# Reading an antibody interface on a RelE/ParE family toxin

One tryptophan stands apart in this binding site: it lies on a strand, while the rest of the site is built from helices. It belongs to our target, a RelE/ParE family toxin of a type II toxin-antitoxin system from Cytophagales, of which the sequence may be one domain. Nothing here is measured in a lab; every structure and outcome is a computed prediction.

Target: MALQIIWTDEAKEEFRQTVAYLLDAFGDEVTEKHTDKLYHTLETLSQMPFIGKRHAEVPAIRQQVVRPYTVVCYTVVEEFLVVVNLKDSRKGGR

Starting antibody Fv: VH: QVQLQESGPGLVKPSETLSVTCTVSGGSTTGTLYAWGWIRQPPGKGLEWIGSIHPIFGTNYNPSLKSRVTISVDTSKNQFSLKLSSVTAADTAVYYCARAKMFFLSSSTGGYYYIFDHWGQGTLVTVSS VL: DIQMTQSPSTLSASVGDSVTITCRASQSISNALAWYQQKPGKAPKLLIYKASKLQSGVPSRFSGSGSGTEFTLTISSLQPDDFATYYCQQGSSSSVTFGQGTKLEIK

Modelled complex:
């Protein structure tokens, strides 16, 4: 069944930073669409946690891209999906 | 445009539990950009924050009310609710629900705060024998 | 917990006047301050956030300033619609505090 999603303090702070950046750079509408997409991705991962790509250096960690701004780094511990980090997926040129 | 509407009991007896529900339309309670808050105002008095709920950060309650307050979300109905237990006449107030948008501090101390950019019309709840 | 103190509690003024309302925080809140207007029987309305940023749709005669512990709301050229109660608010994620309010009355 679906895993329970929990967030590390580091991942929560990275979420705060991501939202602040997106609001400043792109405004409310873009930010809301992206955070909604992030939420739906986490729901999917909670049901199918093995679909994320294994991290090259730490195989217990998996990664899932949430285009265009975010990579979710997560791991599974017992019945929990643990969000470990949110990373910037890229810095685009203009 | 998001709209919020409170639905409450009007009258509650002392020592019972006050329950108010906020129905959200024109937006979703599942989004992670916003928190959902309860604020009350006793007749003729100022505003008092009761608590807020965020999908990632969880609930935060006013410390003076924390032992008596529960805030929850029903995503299937797009609603969030307030329960306040063991009420007295001091809990008589207009109860407002509001959407809180996250806002980040510019200082090196970090963190974030909420501003309440959309409010319901409020519902009066009277606590009386 | 951060206490917010407004002054004055009541302010009398005439249409066309300019008035200033002060809000003081018990500890530094940087620029994390909002101002709300409330008319009798109505919900509060957000006016200003980040101490000085005007919310969309708010007339430019409203302005805010301050940082740290002292903040002001200034209303220039008062209109009949501006006679209301005003609240400041700090809103850290763990605790939200409103000032006690300032009632702006017609003289």
């Amino acid at each position: 069944m679906a895993l329970q999603i929990i967030w590390t303090d580091e991942a929560k702070e990275e979420f705060r930073q991501t939202v602040a950046y997106l609001l400043d750079a792109f405004g409310d509408e873009v930010t809301e669409k992206h955070t909604d997409k992030l939420y739906h991705t986490l729901e999917t991962l909670s049901q199918m946690p093995f679909i994320g790509k294994r991290h090259a250096e730490v195989p217990a960690i998996r990664q899932q891209v949430v285009r265009p701004y975010t990579v979710v780094c997560y791991t599974v511990v017992e019945e929990f999906l643990v969000v470990v980090n949110l990373k910037d997926s890229r810095k685009g040129g203009r | 445009q998001v709209q919020l509407q409170e639905s409450g009991p009007g009258l509650v007896k002392p020592s019972e539990t006050l329950s108010v529900t906020c129905t959200v339309s024109g937006g979703s309670t599942t989004g992670t950009l916003y928190a959902w808050g309860w604020i009350r105002q006793p007749p003729g008095k100022g505003l008092e924050w009761i608590g807020s709920i965020h999908p990632i950060f969880g609930t935060n309650y006013n410390p003076s009310l924390k032992s008596r307050v529960t805030i929850s979300v029903d995503t299937s109905k797009n609603q969030f609710s307030l329960k306040l237990s063991s009420v007295t006449a001091a809990d008589t107030a207009v109860y407002y629900c509001a959407r809180a948008k996250m806002f980040f501090l510019s200082s090196s101390t970090g963190g974030y705060y909420y501003i309440f950019d959309h409010w319901g019309q409020g519902t009066l709840v009277t606590v009386s024998s | 917990d951060i206490q917010m103190t407004q002054s004055p509690s009541t302010l009398s003024a005439s249409v066309g006047d300019s008035v200033t309302i002060t809000c003081r925080a018990s500890q530094s809140i940087s620029n994390a301050l909002a101002w709300y207007q409330q008319k009798p029987g109505k919900a509060p309305k957000l006016l200003i956030y980040k101490a000085s940023k005007l919310q969309s749709g708010v007339p430019s005669r409203f302005s805010g300033s301050g940082s740290g512990t002292e903040f002001t709301l200034t209303i220039s050229s008062l209109q009949p619609d501006d006679f209301a109660t005003y609240y400041c608010q700090q809103g850290s994620s763990s605790s939200v505090t409103f000032g006690q309010g300032t009632k702006l009355e017609i003289k």

Numbering runs sequentially along each chain. Antibody residues are labelled VH or VL, and unlabelled residues are the target's. Each design is compared with the parent sequence, meaning the best one so far.

## The hydrophobic patch and its rim

For binding to the target, VH I56V in CDR-H2 is predicted to be beneficial. VH Ile56 rests against Trp7 and Phe15, and valine keeps both while also touching Lys12. VH His54 now meets Phe15, and VH Phe104 reaches Leu23. Losing one carbon may let the loop settle closer to the aromatic rings. This design becomes the parent sequence.

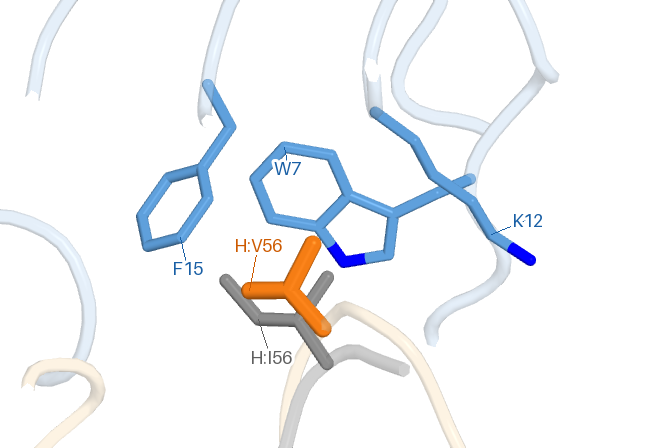
VH I56V beside Trp7, Lys12 and Phe15, with the old side chain gray, the new one orange and target residues blue. The close-ups each come from a single predicted structure, whose polar contacts are dashed; the text goes by what most predictions agree on, which may be fewer bonds.

According to the model, VH L33V/G110A sharply decreases binding. In the parent sequence, VH Leu33 in CDR-H1 lies against Leu23 and Glu32, while VH Gly110 in CDR-H3 grazes Arg16. The variant cannot be placed reliably on the target. Valine may be too short, or alanine may constrain the loop; we cannot separate the two. Neither is kept.

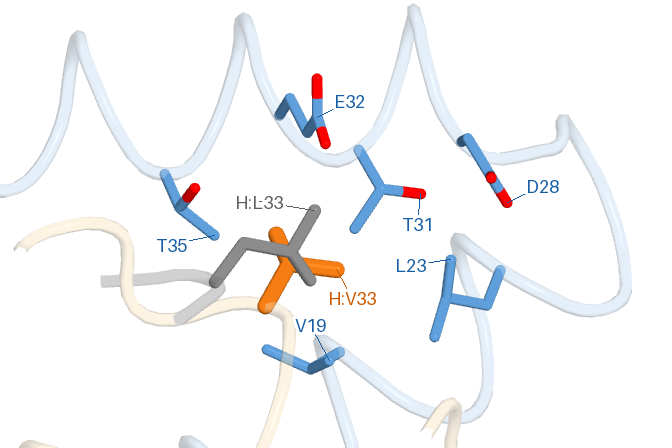
VH L33V with Val19, Leu23, Asp28, Thr31, Glu32 and Thr35.

Versus the parent sequence, the VH K101R variant is probably a much weaker binder. VH Lys101 in CDR-H3 forms a salt bridge with Asp28, and so does arginine, so the contacts do not explain the loss. The larger guanidinium group may simply fit less well. Lysine stays.

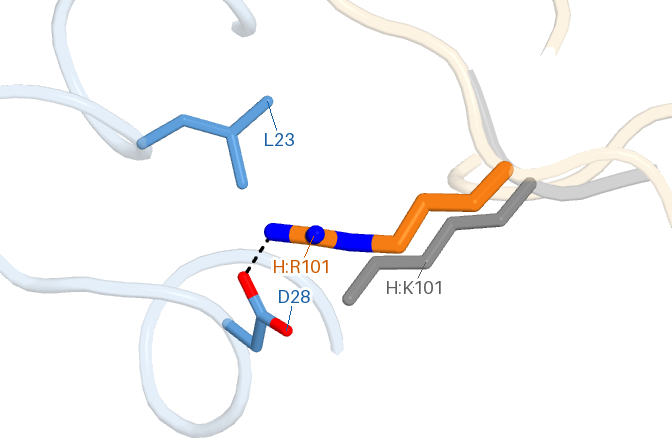
VH K101R near Leu23 and Asp28.

The thing to know about VH F104W, also in CDR-H3, is that it greatly weakens the predicted interaction. Phenylalanine covers Arg16, Val19, Ala20 and Leu23. Tryptophan keeps Arg16 and Ala20 but trades Val19 and Leu23 for polar Gln17, which suggests that the bigger ring cannot occupy the same hydrophobic seat. Added packing of VH Lys101 on Asp28 and VH Tyr112 on Arg16 does not compensate, and phenylalanine stays.

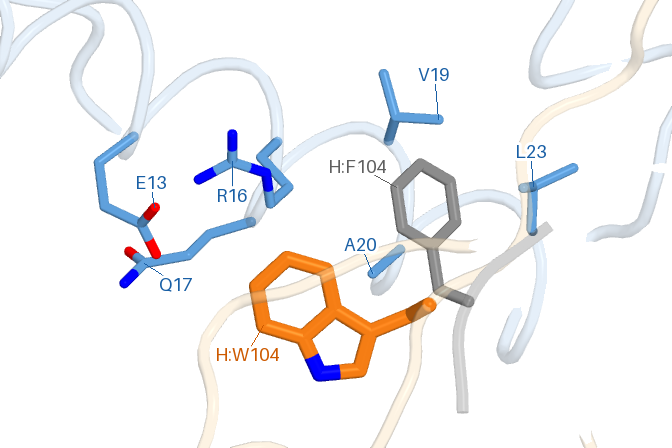
VH F104W among Glu13, Arg16, Gln17, Val19, Ala20 and Leu23.

When VH L33Q is introduced into the parent sequence, modelled binding is severely weakened. Leucine's contacts with Leu23 and Glu32 vanish, and the antibody adopts another pose, with glutamine against Tyr39. A polar amide is probably a poor substitute for leucine's hydrocarbon surface. The mutation is dropped.

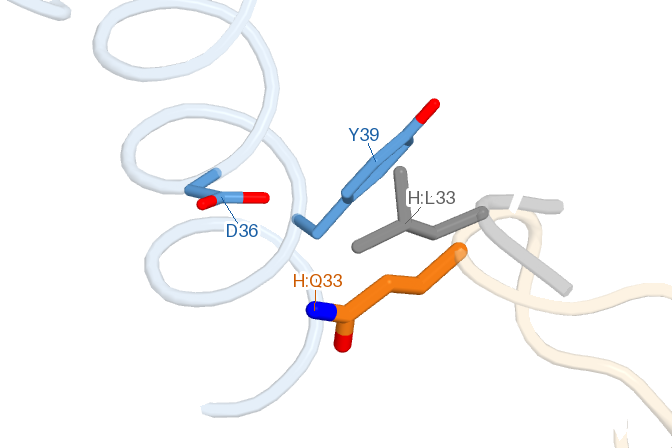
VH L33Q near Asp36 and Tyr39, with the old binder laid onto the new pose.

Under VH V56I together with VL S30G, the interface is expected to become weaker. The restored isoleucine touches Trp7, Lys12 and Phe15, as valine does, but VH His54 loses Phe15, while VH Tyr112 gains Arg16. VL position 30, in CDR-L1, has no stable target contact with either residue. The result agrees with the earlier preference for valine, although the VL mutation could contribute. Neither is carried forward.

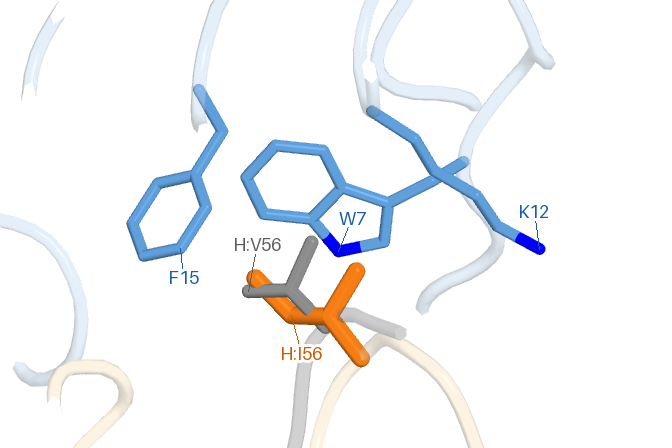
VH V56I beside Trp7, Lys12 and Phe15.

## The helix bearing Glu32 and Tyr39, and the edge at Arg16

For binding to the target, VH Y34H in CDR-H1 is predicted to be highly detrimental. VH Tyr34 both leans on Glu32 and hydrogen-bonds to it. With histidine, no dependable binding arrangement emerges. Histidine is aromatic and can donate a hydrogen bond, but it may be too short to reach the carboxylate. Tyrosine stays.

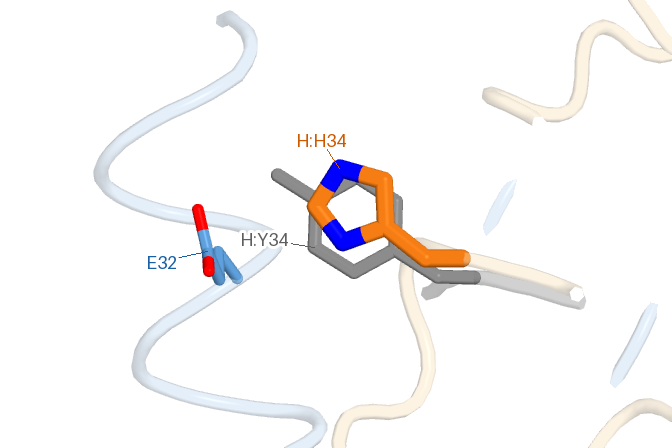
VH Y34H and Glu32, with the variant laid onto the earlier design's pose.

In the model, VH Y34L decreases binding. Leucine has no hydroxyl to offer Glu32, and it lies against Tyr39 in a shifted pose. VH Thr32 loses its contact with Phe15 and its hydrogen bond to the Thr35 backbone, and VH His54 also leaves Phe15. The tyrosine therefore seems to help align its neighbours, and it is retained.

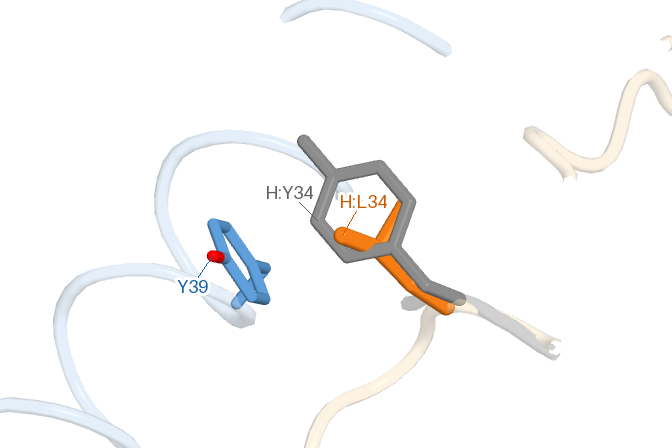
VH Y34L near Tyr39, with the old binder laid onto the new pose.

Compared with the parent sequence, VH T30K/Y34G, both in CDR-H1, probably gives a far weaker binder. VH Thr30 rests on Tyr39, whereas lysine reaches Glu43 and forms a salt bridge. Glycine at VH position 34 makes no lasting contact, and VH Thr32 again loses Phe15 and Thr35. Removing tyrosine is the likelier cause, but lysine is not tested alone. Both mutations are discarded.

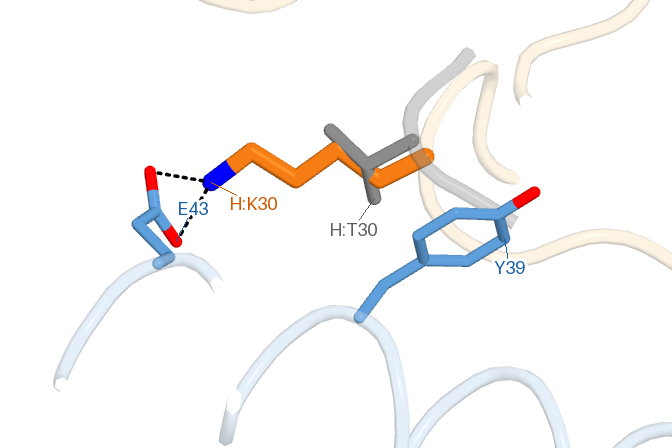
VH T30K with Tyr39 and Glu43.

VH G111D, in CDR-H3, weakens the predicted interaction. We might expect an acid to pair with nearby Arg16, yet aspartate only brushes it, as glycine does. The contacts offer no explanation, though the loop may need glycine's backbone freedom. Glycine stays.

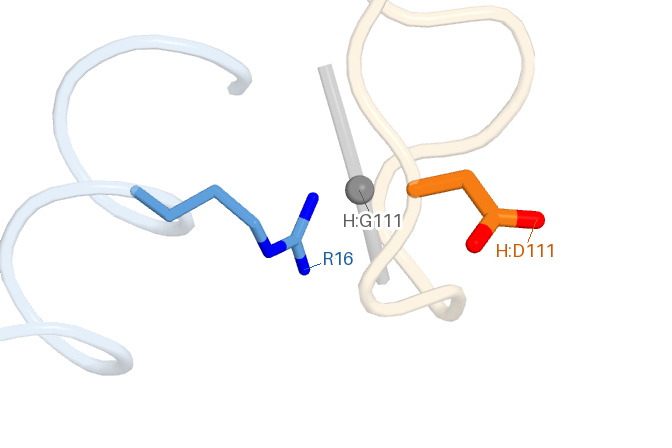
VH G111D near Arg16.

When VH T30Y is introduced, modelled binding is left essentially unchanged. Threonine and tyrosine both lie against Tyr39, and the large ring finds no additional partner. This position appears to have room for bulk without rewarding it. The parent sequence keeps threonine.

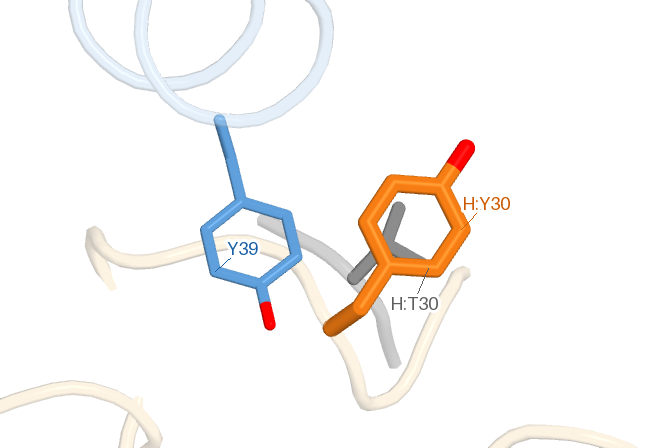
VH T30Y beside Tyr39.

Under VH Y34Q, the interface is expected to become weaker. Glutamine could in principle donate a hydrogen bond to Glu32, but it ends up against Tyr39 with the antibody in a different pose. A flexible polar side chain apparently cannot replace a hydroxyl held out on a rigid ring. The mutation is dropped.

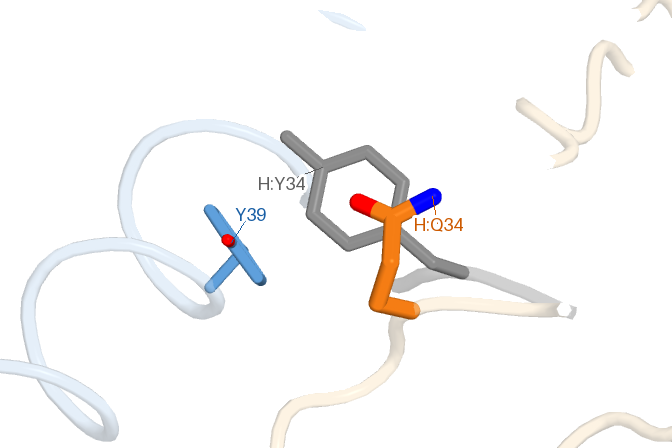
VH Y34Q near Tyr39, with the old binder laid onto the new pose.

## The CDR-H3 tip and the neighbouring loops

For binding to the target, VH T109G in CDR-H3 is predicted to be beneficial. Both residues hydrogen-bond to Arg16 through the backbone, so no new contact accounts for the gain. Replacing a branched side chain with glycine may relieve strain in the loop. This design becomes the parent sequence.

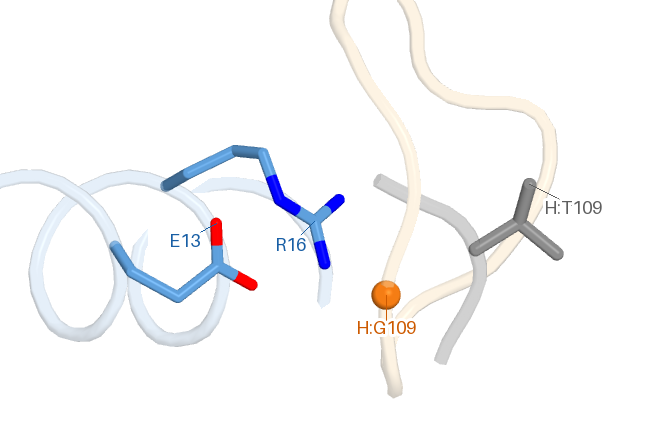
VH T109G near Glu13 and Arg16.

According to the model, VH Y34S sharply decreases binding. Tyrosine's packing and hydrogen bond at Glu32 give way to a complex with no trustworthy pose. Serine keeps a hydroxyl but holds it close to the backbone, so reach and ring surface probably matter too. Tyrosine stays.

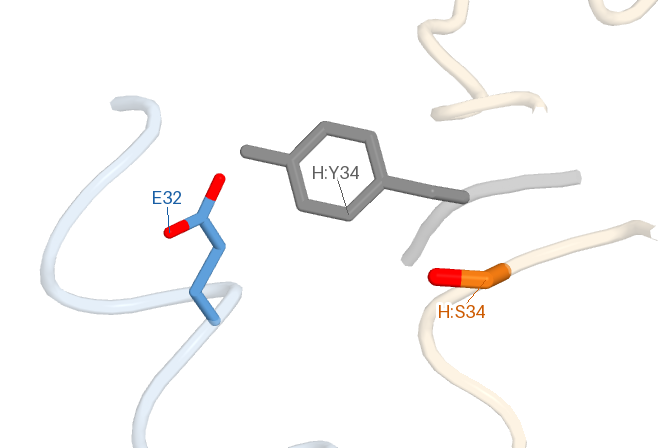
VH Y34S with Glu32.

Versus the parent sequence, the VH G31R/S108P variant is probably the stronger binder. In CDR-H1, VH Gly31 only skims Asp36, whereas arginine lies along Glu32 and forms salt bridges with both acids. In CDR-H3, VH Ser108 lightly touches Glu13, Arg16 and Gln17, and proline just Arg16. Proline may stiffen the loop, where VH Leu105 and VH Gly111 gain backbone hydrogen bonds to Arg16.

CDR-H1 also readjusts: VH Leu33 exchanges Leu23 for Thr31, VH Thr32 loses its bond to Thr35, and VH Tyr34 stops packing on Glu32. The charge pairing is an attractive explanation, but neither mutation is isolated. Both enter the parent sequence.

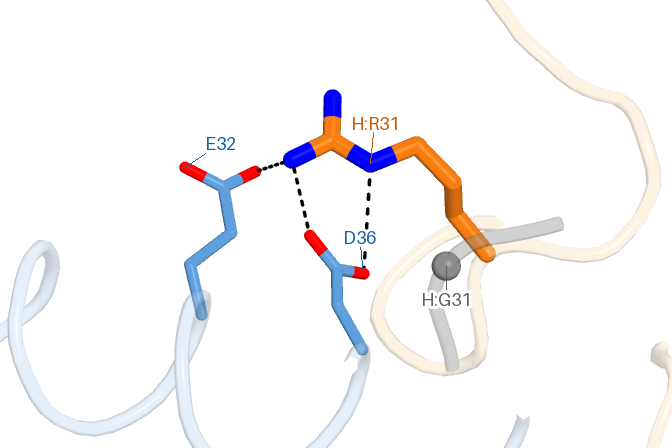
VH G31R with Glu32 and Asp36.

The thing to know about VH P55L/S107G is that it strengthens the predicted interaction. In CDR-H2, VH Pro55 hardly reaches Tyr39, while leucine lays its hydrophobic side chain against the ring. VH His54 gains contact with Phe15. In CDR-H3, VH position 107 keeps its backbone hydrogen bond to Arg16 as serine becomes glycine. Better packing or a freer loop could be responsible, and both mutations are carried forward.

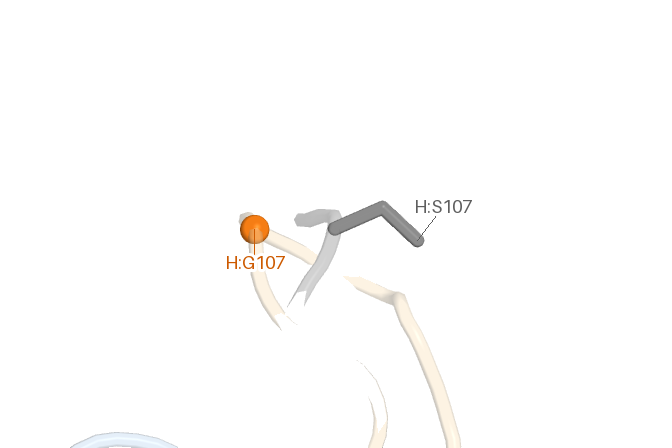
VH S107G, with no target residue close enough to be drawn.

When VH G110Y is introduced into CDR-H3, modelled binding stays about the same. Glycine grazes Arg16, and tyrosine has no consistent partner, so its ring may point toward solvent. VH Tyr34 regains packing on Glu32, while VH Leu33 loses Thr31 and Thr35. Glycine is retained.

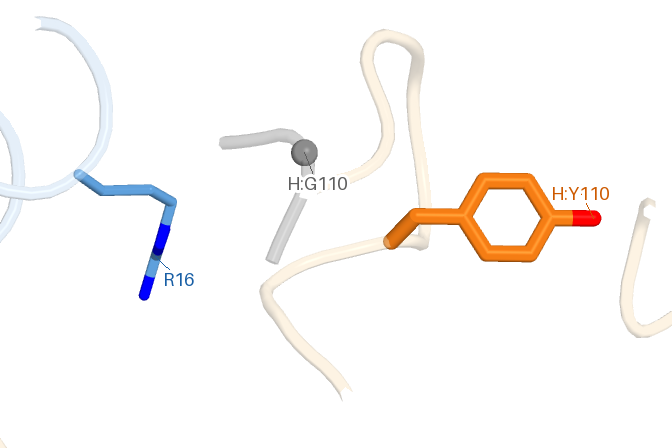
VH G110Y near Arg16.

## The whole interface

The best design carries VH G31R/P55L/I56V/S107G/S108P/T109G with VL unchanged. It is predicted to bind far better than the starting antibody, and its interface is modelled with confidence.

Final antibody Fv: VH: QVQLQESGPGLVKPSETLSVTCTVSGGSTTRTLYAWGWIRQPPGKGLEWIGSIHLVFGTNYNPSLKSRVTISVDTSKNQFSLKLSSVTAADTAVYYCARAKMFFLSGPGGGYYYIFDHWGQGTLVTVSS VL: DIQMTQSPSTLSASVGDSVTITCRASQSISNALAWYQQKPGKAPKLLIYKASKLQSGVPSRFSGSGSGTEFTLTISSLQPDDFATYYCQQGSSSSVTFGQGTKLEIK

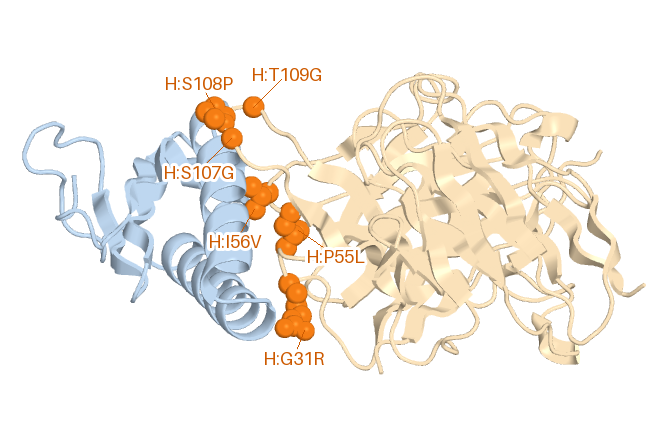
The whole final complex, with the target pale blue, the binder pale orange and side chains that differ from the start as orange spheres.

The predictions favor an interface carried by the three VH loops, with closely fitted hydrophobic side chains. Trp7 and Phe15 suit a small valine at VH position 56, supported on Phe15 by VH Thr32, VH His54 and VH Phe57. Val19 and Ala20 suit VH Phe104. Tyr39 accepts VH Leu55, and either threonine or tyrosine at VH position 30.

Along the acidic side, the predictions favor VH Lys101 for Asp28, and VH Leu33 and VH Tyr34 at Glu32. VH Arg31 pairs with Glu32 and Asp36, though its benefit is seen only alongside VH Pro108. At the CDR-H3 tip, they favor backbone hydrogen bonds and a glycine-rich loop: in the final complex, VH Leu105 and VH Gly107 engage Arg16, and VH Gly109 engages Glu13.

The mutations to avoid, by these predictions, are the tested replacements of VH Tyr34, glutamine at VH position 33, aspartate at VH position 111, and the seemingly conservative enlargements VH K101R and VH F104W. On this target, matching the chemistry appears to be insufficient unless size and reach match as well.